# Fitting a helical minibinder to a fructose transporter subunit

Target sequence: MTKILAACGAGVNSSHQIKHAIEEEMKKRGYSVTCDAVMIKDITEDMLNKYDIFAEIADTDFSFDIKIPVVNAGPILYRIPAMAKPVYDEIESIIK

Starting binder sequence: SPKALYLPAFVKLLFKLIMKLPNGKAEKVTPEKIAELRRLAEKMGSKAALKGVDDFVQFAKENAPNVTDDQGMDFFNRVRDQILAEN

Folding the sequences together gives this model.
Amino acid sequence: MTKILAACGAGVNSSHQIKHAIEEEMKKRGYSVTCDAVMIKDITEDMLNKYDIFAEIADTDFSFDIKIPVVNAGPILYRIPAMAKPVYDEIESIIK
Amino acid sequence: SPKALYLPAFVKLLFKLIMKLPNGKAEKVTPEKIAELRRLAEKMGSKAALKGVDDFVQFAKENAPNVTDDQGMDFFNRVRDQILAEN
């Protein structure tokens, strides 16, 4: 089971869209993935380190260094499928 | 087509600039970044993209730093849709 954390700067609506898109696509590809959607302000270093991948949508402003793999998931929100595919491919490459 | 070739770079830059407006976390929207957006819109040969650049400058002027994520996404979606609907 791969645990992904998705976060956005100003609100959680985009994080929920990313969460659902990632879970749906990775399930279709045959992977067991859960994705949590949170506001950046609620993330602590200890919390983040319990995940396998961080899916950032916009610039993060953490006081700590990120120690897990980071994927730029913003292109999923462009809703242009050809631009979303590399994001999913990168997540898959990390899971494998 | 020139539109299809440059659309990815245009939407990537526009999205990044919009997402930096909320909560005063913006990398300043500089004249250089606006000029790059306009250059991409010109390379696309897209009147909708050119209008989108002008609208973005006005949107940022009127709403920053108080832009919410939903307002930014709504603006982005409108510009993207106008470009895709353009013949």

The target was subunit IIB of a PTS fructose transporter from Lactobacillales, or possibly one domain of it. The site combined a largely hydrophobic patch, including Leu77, Tyr78, Ile80 and Met83, with a more polar region around Asn13, Ser14 and Asp59. The 87-residue binder approached it with helices 1 and 4.

All structures and outcomes here were predicted by modelling, and none has been checked by experiment. Each candidate was built from and compared with the baseline, the best design up to that point, beginning with the starting sequence.

## 1. Position 15

Changing binder phenylalanine 15 to valine brought a large predicted loss. The ring, on helix 1, had rested against target Gly74, Leu77 and Tyr78, and the candidate could not be placed reliably on the target. Valine is hydrophobic too, but was probably too short to span this patch.

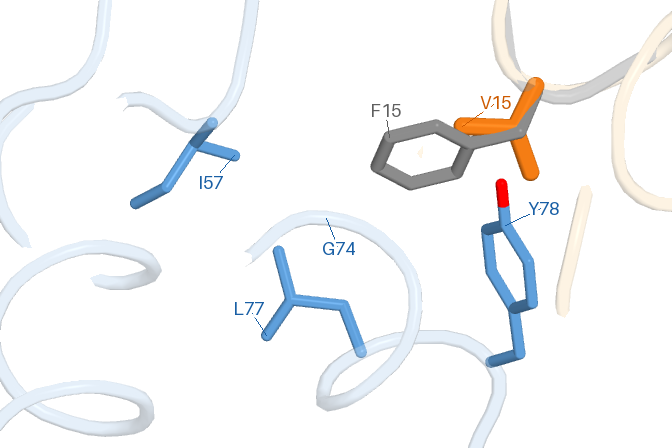
Phenylalanine 15 to valine, overlaid on the earlier pose near Ile57, Gly74, Leu77 and Tyr78, with the old side chain gray, the new one orange and target residues blue. The close-ups each come from a single predicted structure, whose polar contacts are dashed; the text follows the consensus of the predictions, so the two can differ.

## 2. Positions 12 and 70

With lysine 12 to asparagine and aspartate 70 to glutamate, the candidate ranked far lower, and its binding mode was uncertain. Binder Lys12 had only grazed target Tyr78, whereas Asp70, on helix 4, had hydrogen-bonded to target Asn13. Glutamate's extra carbon may have misaligned that bond, though neither substitution was tried alone.

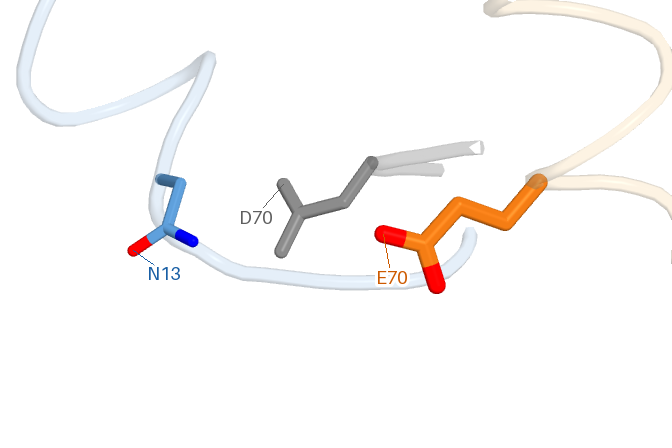
Aspartate 70 to glutamate, overlaid on the earlier pose beside target Asn13.

## 3. Positions 11 and 80

Valine 11 to alanine, paired with arginine 80 to tyrosine, gave a large predicted loss and no dependable placement. Binder Val11 had nestled against target Tyr78, Ile80 and Met83. Binder Arg80 had lain along target Arg79 and Ile80 while hydrogen-bonding to the Tyr78 backbone. Either a smaller hydrophobic contact or the removal of that bond could have been responsible.

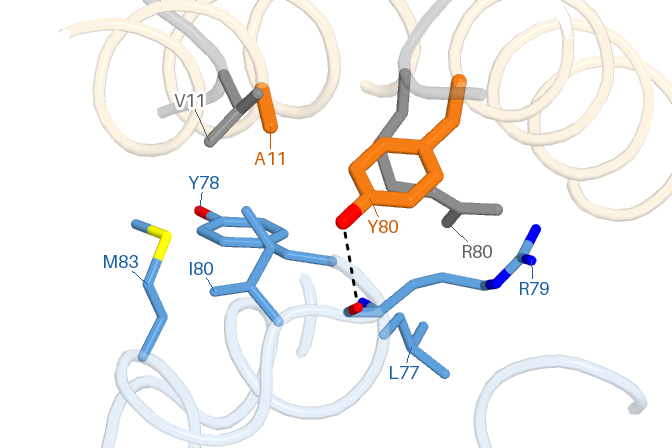
Arginine 80 to tyrosine and valine 11 to alanine, with target residues including Tyr78, Ile80 and Met83.

## 4. Positions 7 and 11

The candidate carrying leucine 7 to tyrosine and valine 11 to leucine ranked lower. Binder Tyr7 packed against target Ile80, which leucine had only brushed, and binder Phe15 reached target Ile57. However, Leu11 only skimmed the three target residues that valine had packed against. Two enlarged side chains, one helical turn apart, may have fitted poorly together.

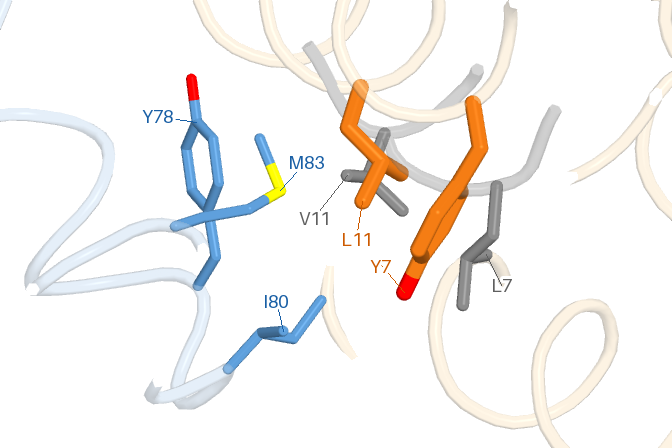
Valine 11 to leucine and leucine 7 to tyrosine, with target Tyr78, Ile80 and Met83.

## 5. Positions 73 and 80

A large predicted loss followed methionine 73 to glycine with arginine 80 to tryptophan, and the complex could not be modelled with confidence. Glycine removed the side chain that had touched target Leu77, and it generally destabilizes helices. Tryptophan replaced the flexible arginine that had reached the target's Tyr78 backbone. Their effects could not be separated.

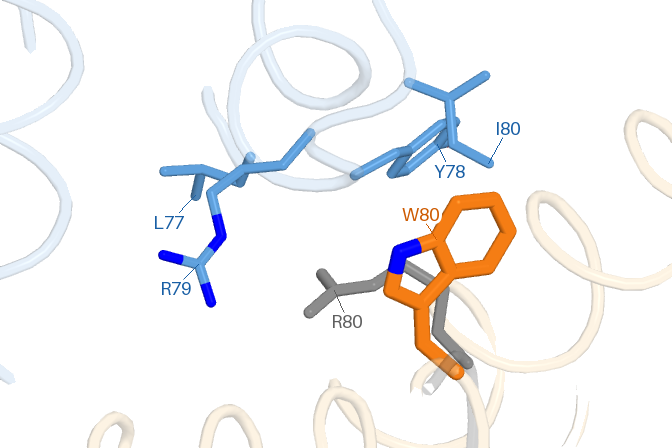
Arginine 80 to tryptophan, overlaid on the earlier pose beside target Leu77, Tyr78, Arg79 and Ile80.

## 6. Positions 20 and 77

Lysine 20 to glutamate and asparagine 77 to lysine produced a candidate that ranked lower and lacked a convincing pose. Binder Lys20 had formed a salt bridge with target Asp59, while Asn77 had lightly touched target Leu77 and Arg79. Each substitution could have brought like charges together, glutamate near Asp59 and lysine near Arg79.

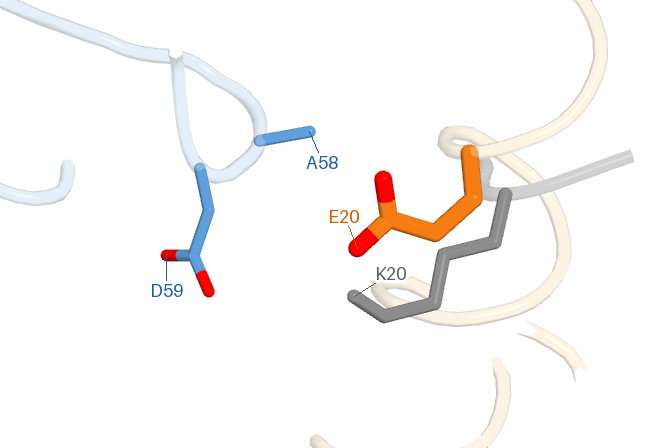
Lysine 20 to glutamate, with target Ala58 and Asp59.

## 7. Position 77

On its own, asparagine 77 to tryptophan gave a predicted gain. Where asparagine had made glancing contact, the indole packed against target Gln17 and Arg79 and hydrogen-bonded to the backbone of target Leu77. Tryptophan offers both a broad face and an NH donor, which probably suited this mixed surface.

Binder Phe15 also reached target Ile57, and binder Arg80 exchanged a close like-charge approach to target Arg79 for a hydrogen bond to its backbone. This candidate became the baseline.

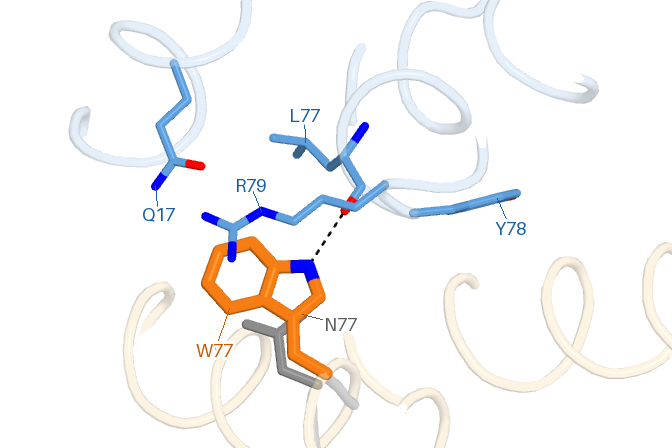
Asparagine 77 to tryptophan, with target Gln17, Leu77, Tyr78 and Arg79.

## 8. Positions 11 and 22

Combining valine 11 to leucine with proline 22 to isoleucine ranked higher. Binder Leu11 kept target Tyr78 and Met83 but let go of Ile80, and Ile22 touched target Ala10 more lightly than proline had. Binder Leu7 gained packing on Met83 and Asp69 on Gly11, while Met73 and Asp70 lost packing and Arg80 lost its bond to the Arg79 backbone.

These exchanges did not clearly explain the gain. Removing proline may have steadied helix 1, but neither substitution was isolated, and Leu11 had also featured in the lower-ranking candidate 4. Both joined Trp77 in the new baseline.

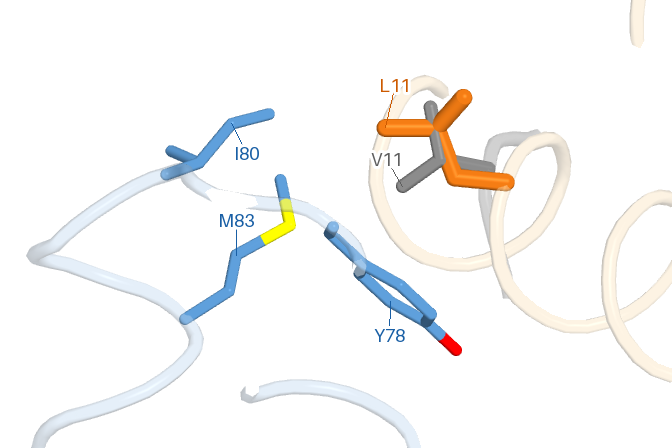
Valine 11 to leucine, with target Tyr78, Ile80 and Met83.

## 9. Position 80

Arginine 80 to phenylalanine caused a large predicted loss, leaving the binder's placement in doubt. Arginine had packed on target Ile80 and hydrogen-bonded to the Tyr78 backbone, a bond that a phenyl ring cannot make. Since tyrosine and tryptophan had also appeared here in poorly ranked candidates, the position seemed to need arginine's flexible reach as well as its donor groups.

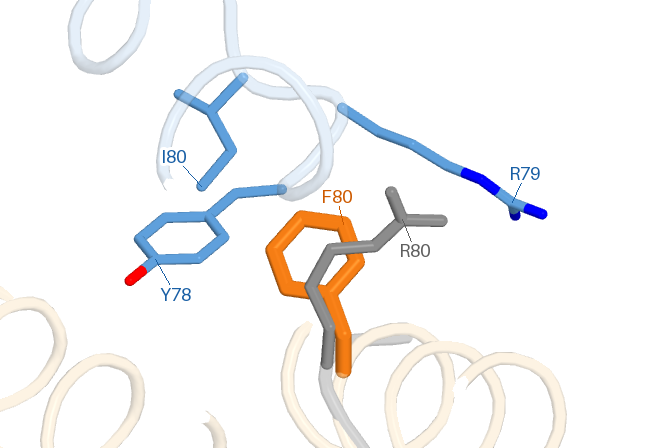
Arginine 80 to phenylalanine, with target Tyr78, Arg79 and Ile80.

## 10. Positions 15 and 76

Together, phenylalanine 15 to valine and phenylalanine 76 to isoleucine ranked far lower. Of the ring's four target partners, Ile57, Gly74, Leu77 and Tyr78, binder Val15 kept only Tyr78. Ile76 made no lasting contact where phenylalanine had packed on that same tyrosine. New contacts from binder Lys12, Met19 and Met73 evidently did not compensate.

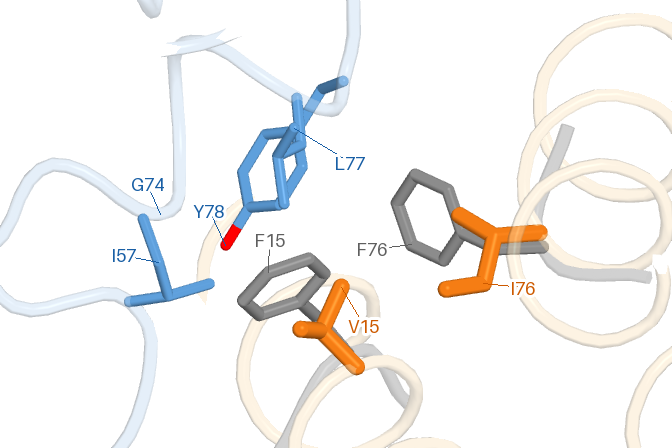
Phenylalanine 15 to valine and phenylalanine 76 to isoleucine, with target Ile57, Gly74, Leu77 and Tyr78.

## 11. Positions 19 and 80

For methionine 19 to leucine with arginine 80 to leucine, the predicted loss was large. Binder residue 19 shifted from target Ala58 to Ala10, and Phe15 lost target Gly74. Leu80 packed on target Tyr78 and Ile80 but could not supply the backbone hydrogen bond. This suggested again that packing alone was insufficient there, although Leu19 may have contributed.

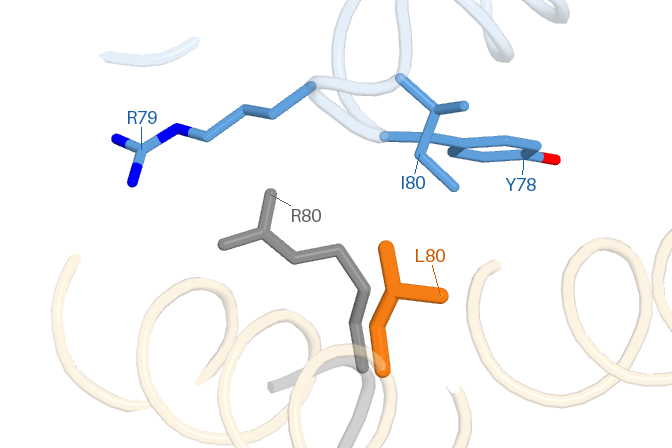
Arginine 80 to leucine, with target Tyr78, Arg79 and Ile80.

## 12. Positions 69 and 76

Aspartate 69 to asparagine and phenylalanine 76 to tyrosine, both conservative substitutions, ranked far lower as a pair. Binder Asp69 had packed on target Gly11 and Ser14 and hydrogen-bonded to both the side chain and backbone of Ser14. Asparagine kept only the side-chain bond. Tyr76 still packed on target Tyr78, while binder Leu7 lost Met83.

A carboxylate accepts hydrogen bonds through both oxygens, so the amide was a plausible culprit, but a cost from the tyrosine hydroxyl could not be excluded.

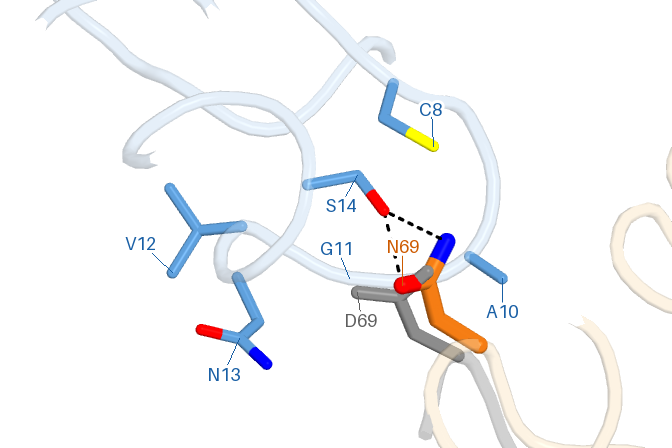
Aspartate 69 to asparagine, with target residues including Gly11, Asn13 and Ser14.

## 13. Positions 20 and 23

Lysine 20 to proline with asparagine 23 to phenylalanine resulted in a predicted loss. Binder Lys20 by now only grazed target Asp59, and proline had no persistent contact. Phe23 traded a hydrogen bond to the target's Gly9 backbone for packing on Gly9 and Ala10. That trade, or proline's distortion of helix 1, could have accounted for the result.

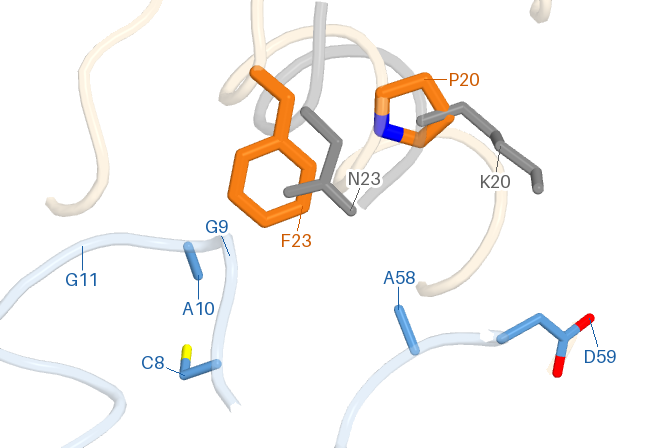
Asparagine 23 to phenylalanine and lysine 20 to proline, with target residues including Gly9, Ala10 and Asp59.

## 14. Position 77

Substituting tryptophan 77 to glutamate sent the candidate far lower in rank. The packing on target Arg79 and the bond to the Leu77 backbone disappeared, and glutamate formed no stable salt bridge despite the nearby arginine. Binder Leu7 and Leu11 also lost target Met83, suggesting that the indole had helped seat the wider interface.

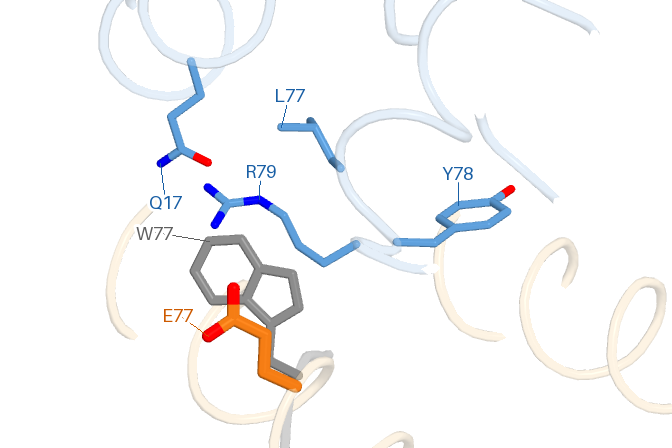
Tryptophan 77 to glutamate, with target Gln17, Leu77, Tyr78 and Arg79.

## 15. Positions 16 and 76

The pairing of lysine 16 to methionine and phenylalanine 76 to leucine showed a large predicted loss. Binder residue 16 scarcely touched target Asp59 in either form. Leu76 only brushed target Leu77 and Tyr78, and binder Asp70 lost its bond to target Asn13. The missing ring seemed the likelier cause, though it was not isolated.

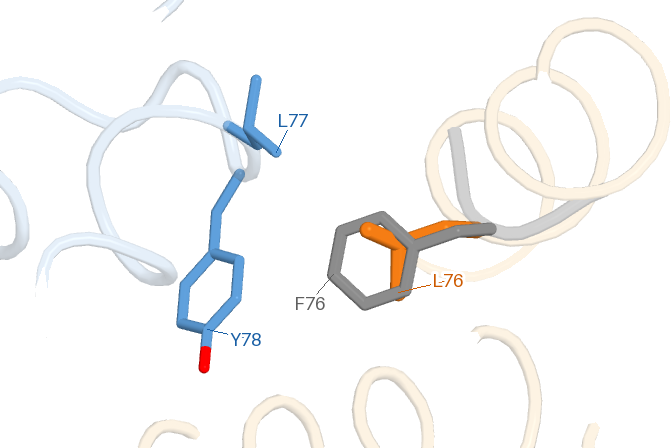
Phenylalanine 76 to leucine, with target Leu77 and Tyr78.

## 16. Position 77

Reverting tryptophan 77 to asparagine ranked far lower. The packing and backbone hydrogen bond gave way to faint contact with target Leu77 and Arg79, and new packing by binder Asp69 and Leu84 did not make up the difference. Asparagine can donate hydrogen bonds but apparently lacked the necessary reach and surface.

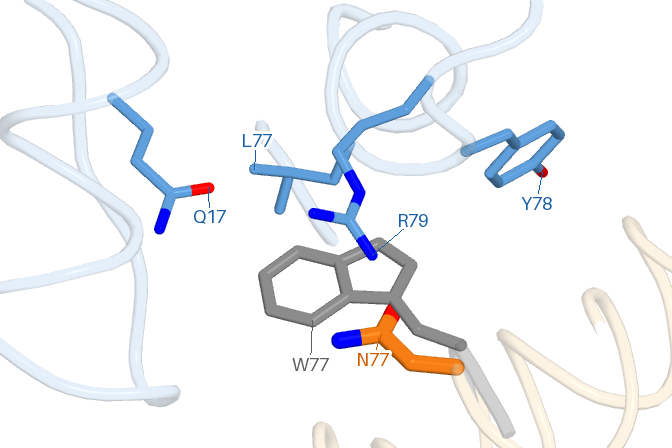
Tryptophan 77 to asparagine, with target Gln17, Leu77, Tyr78 and Arg79.

## 17. Position 20

Lysine 20 to phenylalanine left the ranking essentially unchanged, and the baseline stayed. A marginal contact with target Asp59 vanished, and the ring found no steady partner. The starting design's salt bridge had already lapsed, which probably left little to lose.

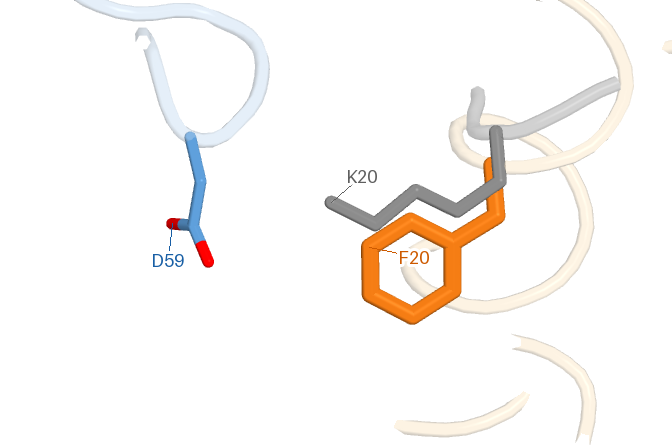
Lysine 20 to phenylalanine, with target Asp59.

## 18. Position 15

Phenylalanine 15 to valine, now alone on the current baseline, again incurred a large predicted loss. Packing against four target residues dwindled to a light touch on Tyr78. Binder Lys12 bonded to Tyr78 through a backbone group, and Met19 and Met73 reached target Cys8 and Leu77, yet these contacts seemingly could not replace the ring.

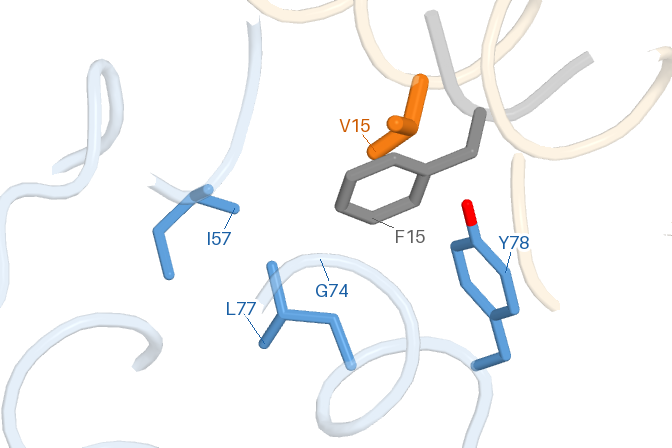
Phenylalanine 15 to valine, with target Ile57, Gly74, Leu77 and Tyr78.

## 19. Position 76

By itself, phenylalanine 76 to isoleucine ranked far lower. The residue lost its hold on target Tyr78, although binder Met73 regained Leu77. Like leucine, isoleucine probably lacked the ring's reach and flat face. Each substitution in candidate 10 was thus enough for a large predicted loss.

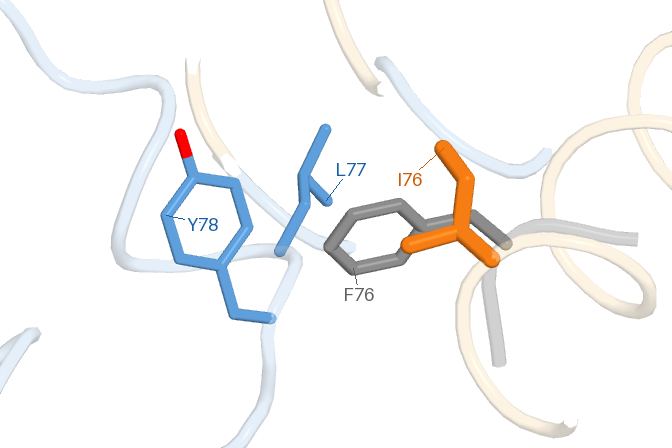
Phenylalanine 76 to isoleucine, with target Leu77 and Tyr78.

## What the predictions favored

The best design was candidate 8, carrying valine 11 to leucine, proline 22 to isoleucine and asparagine 77 to tryptophan. It ranked far higher than the start, and its interface was predicted with confidence.

Final binder sequence: SPKALYLPAFLKLLFKLIMKLINGKAEKVTPEKIAELRRLAEKMGSKAALKGVDDFVQFAKENAPNVTDDQGMDFFWRVRDQILAEN

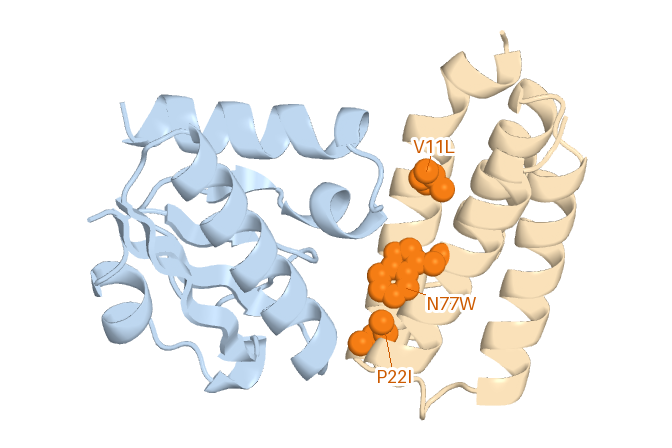
The final complex, with the target pale blue, the binder pale orange and side chains that differ from the start as orange spheres.

The predictions favored surrounding target Tyr78 with hydrophobic side chains, above all binder Phe15 and Phe76, while Leu7, Pro8 and Leu11 covered target Met83. They also favored long side chains that both packed and hydrogen-bonded to the target backbone: Trp77 at Leu77 and Arg79, and Arg80 at Tyr78 and Ile80. Single substitutions supported the roles of positions 15, 76, 77 and 80.

On the polar side, the preferred design kept short hydrogen-bonding residues, with binder Asp69 at target Ser14, Asp70 at Asn13 and Asn23 at Gly9, though the evidence came only from paired substitutions. Position 20 tolerated phenylalanine. The changes to avoid, according to the models, were smaller aliphatic residues at 15 or 76, small polar or acidic residues at 77, and aromatic or purely hydrophobic replacements for the arginine at 80.